# A nanobody against a CENP-V/GFA domain-containing protein

The target was a CENP-V/GFA domain-containing protein from Sphingomonadales.

Target sequence: MNSALSATCHCGAVGITIPAAPDYLNDCNCSLCVTRGGLWGYFSPADVTISGETHGYIRADLKQAALSTHWCAHCGSTTHWTALDPAYDRMGVNMRLFDPAAYARVEIRPIDGRSWEG

Starting nanobody, numbered sequentially along the chain: QVQLVESGGGLVQAGGSLRLSCGASGTSIREIVMGWYRQASGKQRELVASIDFDGTTKYADSVKGRFTISRDNAKNTVYLQMNSLKPEDTAVYYCKALKVRHHRAEDYWGQGTQVTVSS

All structures and outcomes here were computed predictions, not laboratory measurements.

## CDR1 and CDR2

In the nanobody's p.Ile29Val and p.Val33Ile variant, the predicted interaction was roughly preserved. Position 29 made no consistent contact, while Ile33, like valine, rested against target Ala87 and Tyr88. Binder Asp52 lost its salt bridge to target Arg90. The starting design remained the template, the best design so far, on which each trial was built.

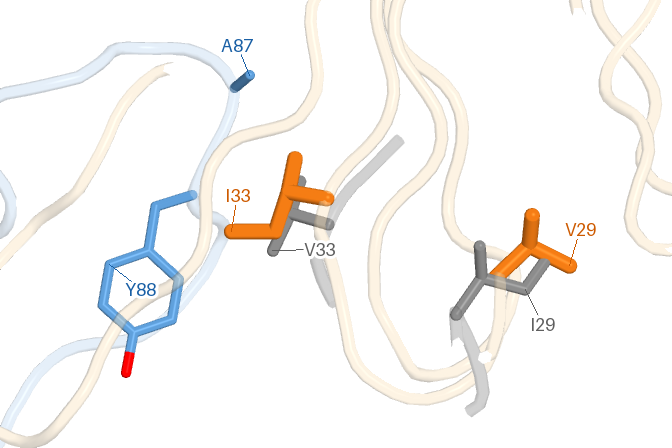
Mutations p.Val33Ile and p.Ile29Val with target Ala87 and Tyr88, showing old side chains in gray, new ones in orange and target residues in blue. Only one of the repeated predictions is pictured each time, with dashes for its possible hydrogen bonds; the text follows the consensus of the predictions, so the two can differ.

Predicted affinity following p.Thr56Tyr and p.Leu98Ile decreased relative to the template. Binder Thr56 had lain against target Asp89, and Leu98 against Asp85, but the variant could not be placed reliably. Either the added ring or the altered branching may have fitted poorly, and neither was kept.

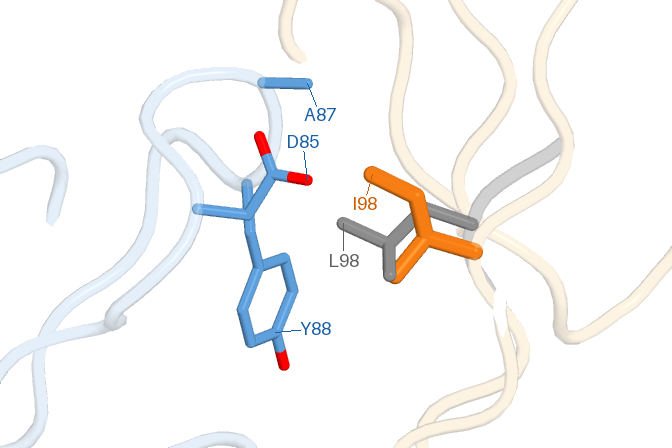
Mutation p.Leu98Ile with target Asp85, Ala87 and Tyr88.

## CDR3 around target Leu67 and Trp116

As a result of p.His103Leu, much predicted affinity was lost. Binder His103 had packed against target Arg59 and Leu67 and made a main-chain hydrogen bond with Ala66; the variant had no dependable binding mode. Leucine offers the same backbone groups, so I inferred that the flat, polar imidazole mattered. Histidine stayed.

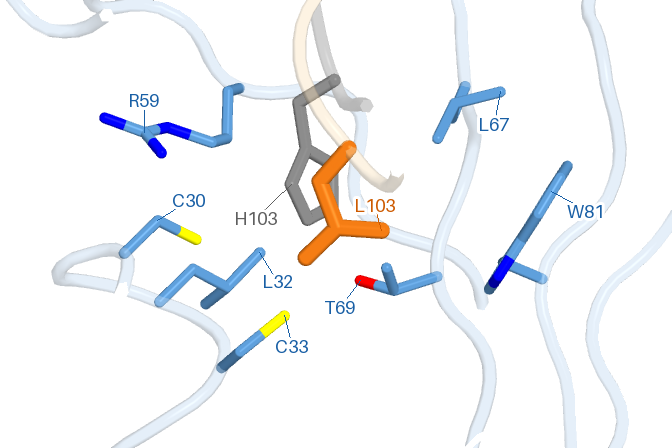
Mutation p.His103Leu among target residues including Arg59 and Leu67.

The prediction for p.Ile32Tyr with p.Arg101His was stronger binding. Binder position 32 stayed clear of steady contact, and His101 lay against target Trp116 as arginine had. Elsewhere, framework Tyr37 gained a hydrogen bond to target Asp85, and Leu47 settled against Pro86 and Ala87. Binder Asp52 and Phe53 lost their contacts with target Arg90, as did Val33 with Tyr88. This suggested a small repositioning, attributable to neither mutation individually. The variant became the template.

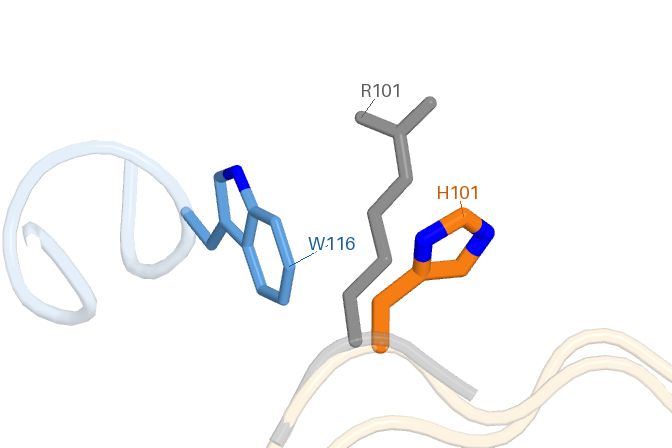
Mutation p.Arg101His beside target Trp116.

## The target loop from Asp85 to Asp89

Next came p.Val33Ser with p.Glu106Leu, which greatly diminished predicted binding. Binder Val33 had touched target Ala87, whereas Glu106 only grazed Gln64. No trustworthy complex emerged, and the pair was dropped. Serine may have removed useful nonpolar surface, though the leucine could also have been responsible.

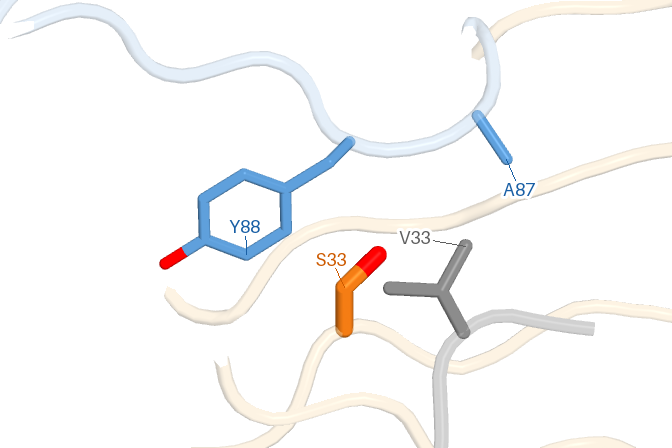
Mutation p.Val33Ser with target Ala87 and Tyr88.

In the p.Val33Phe and p.Glu106Gln variant, the modelled interaction was severely weakened. Again the placement was uncertain, and the template stood. A phenyl ring might have crowded target Ala87, but this trial, like the previous one, also removed the charge of binder Glu106, leaving the cause open.

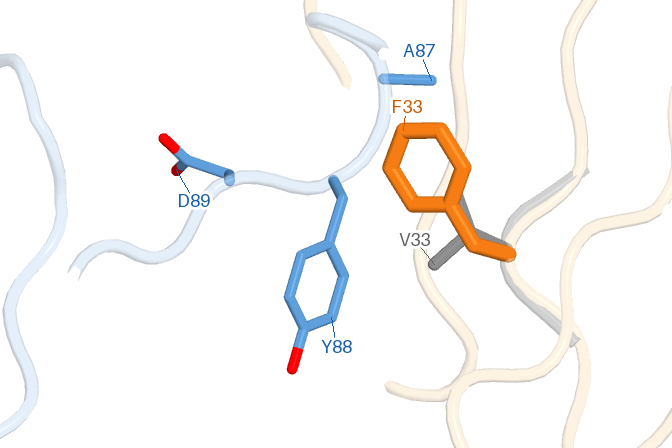
Mutation p.Val33Phe, overlaid on the earlier design's pose, with target Ala87, Tyr88 and Asp89.

Computed affinity decreased following p.Val100Phe. The ring met the same target residues as valine, Ala66 and Tyr88. Nearby, binder His102 exchanged target Cys30 for Trp81, and His103 picked up Leu32. The extra bulk perhaps nudged CDR3 into a less favorable fit, so valine was retained.

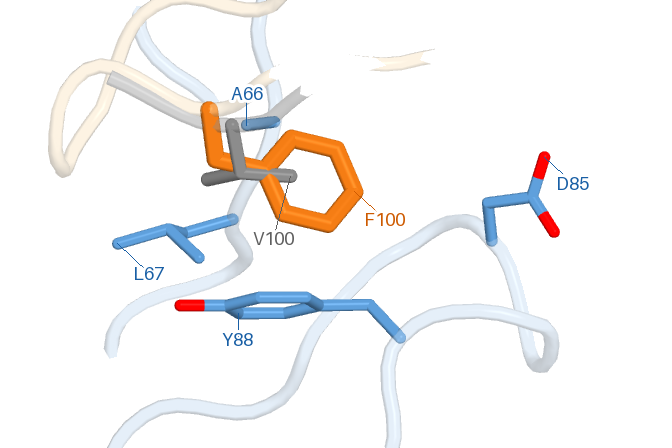
Mutation p.Val100Phe with target Ala66, Leu67, Asp85 and Tyr88.

With p.Lys96Arg, a great deal of predicted affinity was lost. Arginine kept the lysine's salt bridge to target Asp85, but binder Tyr37 lost its hydrogen bond to that aspartate, Leu47 left Pro86, and Val33 moved from Ala87 to Tyr88. Binder Asp52 and Asp54 gained salt bridges to target Arg90, evidently without compensating. The broader guanidinium probably displaced the framework despite conserving the charge. Lysine stayed.

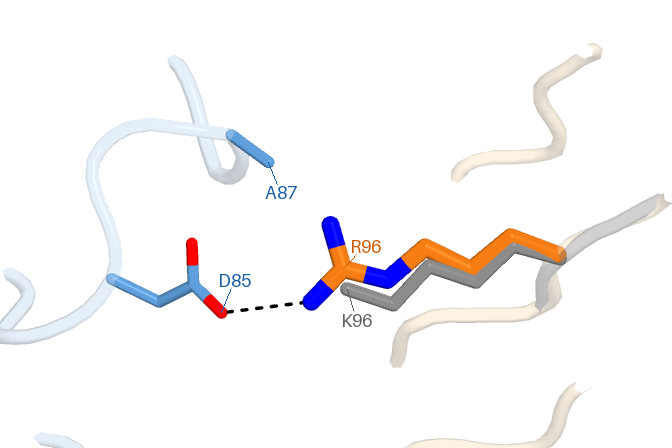
Mutation p.Lys96Arg with target Asp85 and Ala87, the old binder overlaid on the new pose.

The prediction for p.Ser50Ile with p.Val100Tyr was far weaker binding. Binder Ser50 had sat against target Ala87, and Val100 against Ala66 and Tyr88; the variant found no convincing position and was discarded. Tyrosine may have repeated the phenylalanine's difficulty, although enlarging residue 50 could have hurt as well.

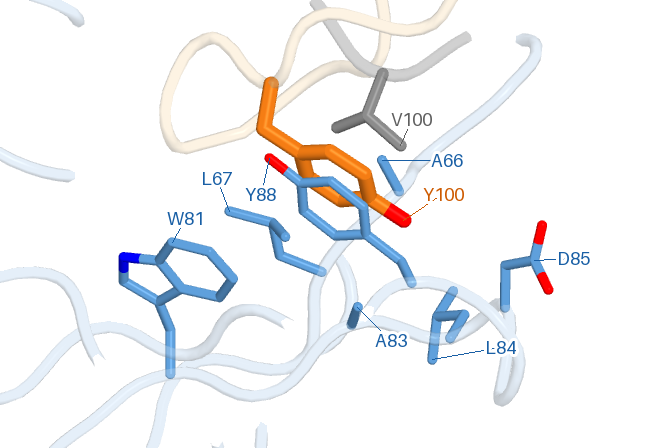
Mutation p.Val100Tyr among target residues including Ala66 and Tyr88.

## Target Trp116 and Ala87

The following trial combined p.Glu31Asp and p.Arg104Thr, and predicted binding was essentially unaffected. Binder residue 31 had no persistent partner before or after. Thr104 hydrogen-bonded to the backbone of target Trp116, as arginine had, suggesting that a long, charged side chain was unnecessary. Binder His102 lost contact with Trp116, while Asp52 regained its salt bridge to target Arg90. The template was unchanged.

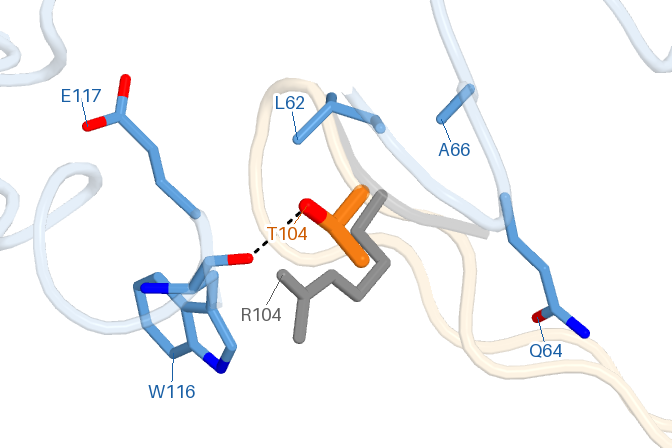
Mutation p.Arg104Thr among target residues including Gln64 and Trp116.

In the p.Ser50Asp and p.Leu98Val variant, the predicted interaction was much weakened, and neither mutation was kept. Without a reliable complex, the reasons were speculative. Aspartate would put a negative charge by target Ala87, in a loop already carrying Asp85 and Asp89, while the shorter valine might lose leucine's contact with Asp85.

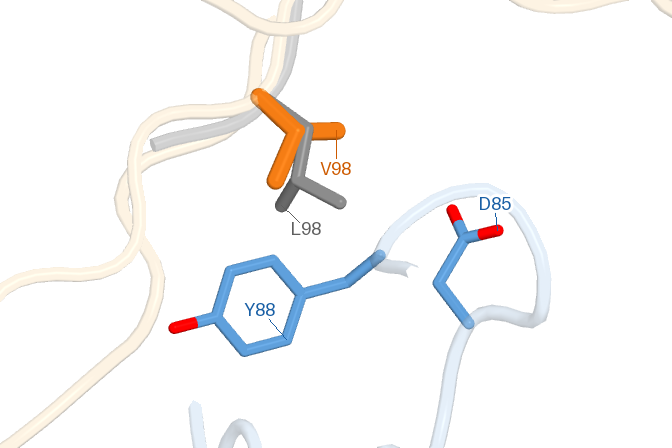
Mutation p.Leu98Val, overlaid on the earlier design's pose, with target Asp85 and Tyr88.

Predicted affinity following p.Val33Ile alone increased over the template. Valine had reached only target Ala87, whereas isoleucine also reached Tyr88, so the extra carbon plausibly filled a small gap. In the first trial, where it accompanied p.Ile29Val, the original valine already touched Tyr88, which may explain why no benefit appeared there. This variant became the template.

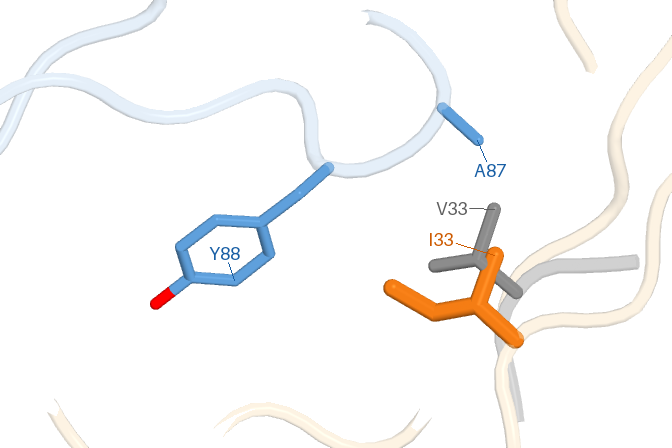
Mutation p.Val33Ile beside target Ala87 and Tyr88.

As a result of p.His101Gly, predicted affinity fell steeply. Binder His101 had leaned on target Trp116, and the variant had no credible docked arrangement. Arginine and histidine can each lay a flat group against an indole; glycine cannot, and may also have loosened CDR3. Histidine was retained.

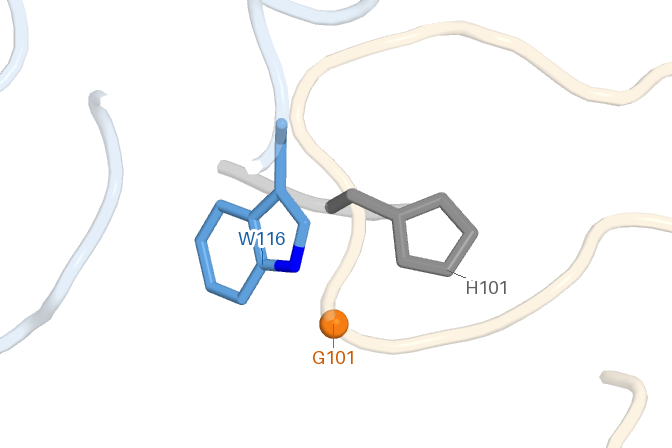
Mutation p.His101Gly, overlaid on the earlier design's pose, with target Trp116.

## Target Gln64 and the Asp85 loop

The prediction for p.Ile33Trp with p.Ala105Arg was much weaker binding. Trp33 stayed against target Ala87 and hydrogen-bonded to its backbone, but lost Tyr88. Arg105 kept alanine's main-chain hydrogen bond with target Gln64 and its packing against Gln64 and Ala66. Binder Leu98 reached target Tyr88, and Asp52 and Asp54 paired with Arg90, while Tyr37 left Asp85 and Leu47 left Pro86. As with p.Lys96Arg, added bulk seemed to pry the framework away, though either mutation could have done it. Both were dropped.

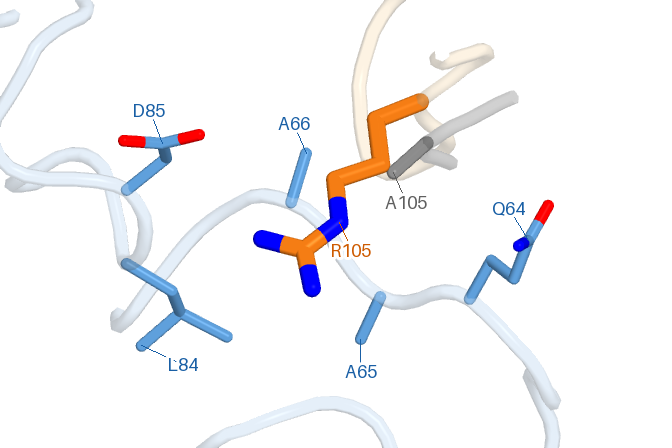
Mutation p.Ala105Arg with target Gln64, Ala65, Ala66, Leu84 and Asp85.

Then came p.Ser50Arg with p.Leu98Ile, which sharply diminished predicted binding and were not kept. The former contacts, with target Ala87 and Asp85 respectively, gave way to an unresolved arrangement. Arginine might have suited the acidic loop in charge yet been too large, but p.Leu98Ile had also featured in an earlier loss.

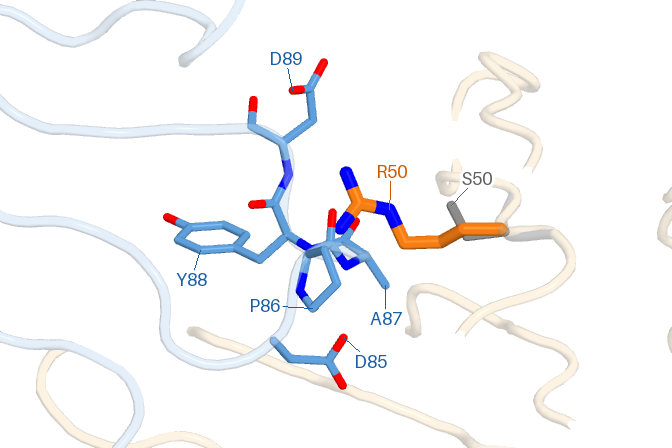
Mutation p.Ser50Arg, overlaid on the earlier design's pose, with target Asp85 through Asp89.

In the p.Asp54Glu and p.Asp107Ser variant, the predicted interaction was strengthened. Binder residue 54 had no stable contact in either form. Ser107 kept the aspartate's hydrogen bonding to target Gln64 and added a bond through its own backbone. It also removed a negative charge that, in the starting design, lay near target Asp85. That made serine the likelier contributor, although it was not tested alone. Both mutations were carried forward.

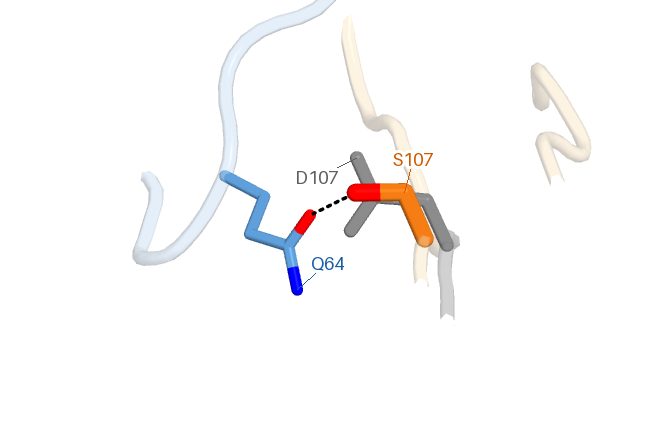
Mutation p.Asp107Ser beside target Gln64.

## The resulting interface

The best design carried p.Ile32Tyr, p.Val33Ile, p.Asp54Glu, p.Arg101His and p.Asp107Ser. It was predicted to bind far better than the starting nanobody, with a confidently modelled interface.

Final sequence: QVQLVESGGGLVQAGGSLRLSCGASGTSIREYIMGWYRQASGKQRELVASIDFEGTTKYADSVKGRFTISRDNAKNTVYLQMNSLKPEDTAVYYCKALKVHHHRAESYWGQGTQVTVSS

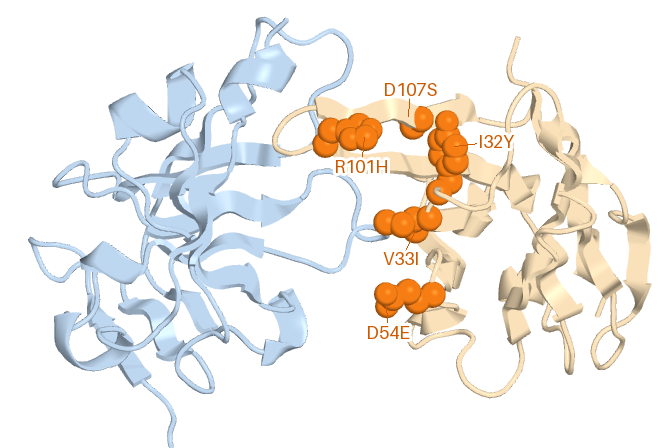
The final complex, with the target in pale blue, the binder in pale orange and side chains differing from the start as orange spheres.

The predictions favored a close fit around the target's Asp85 to Asp89 loop. Binder Lys96, Tyr37 and Leu98 met Asp85 with a positive charge, a hydrogen bond and packing, respectively, while Lys58 paired with Asp89. Nonpolar Leu47 covered target Pro86 and Ala87, beside the small binder Ser50. Moderate aliphatic side chains, Ile33 and Val100, suited target Tyr88.

Along CDR3, they favored flat side chains: His101 against target Trp116, and His103 against Arg59 and Leu67, with His102 touching Cys28. Binder Ala105 and the small, neutral Ser107 held target Gln64 through hydrogen bonds.

The clearest mutations to avoid were arginine at binder position 96, phenylalanine at 100, glycine at 101 and leucine at 103. Aromatics or serine at 33 and replacements at 50 or 98 were also suspect, but were tested only in pairs. Salt bridges to target Arg90 appeared dispensable, and were not worth trading for the framework's contacts with Asp85 and Pro86.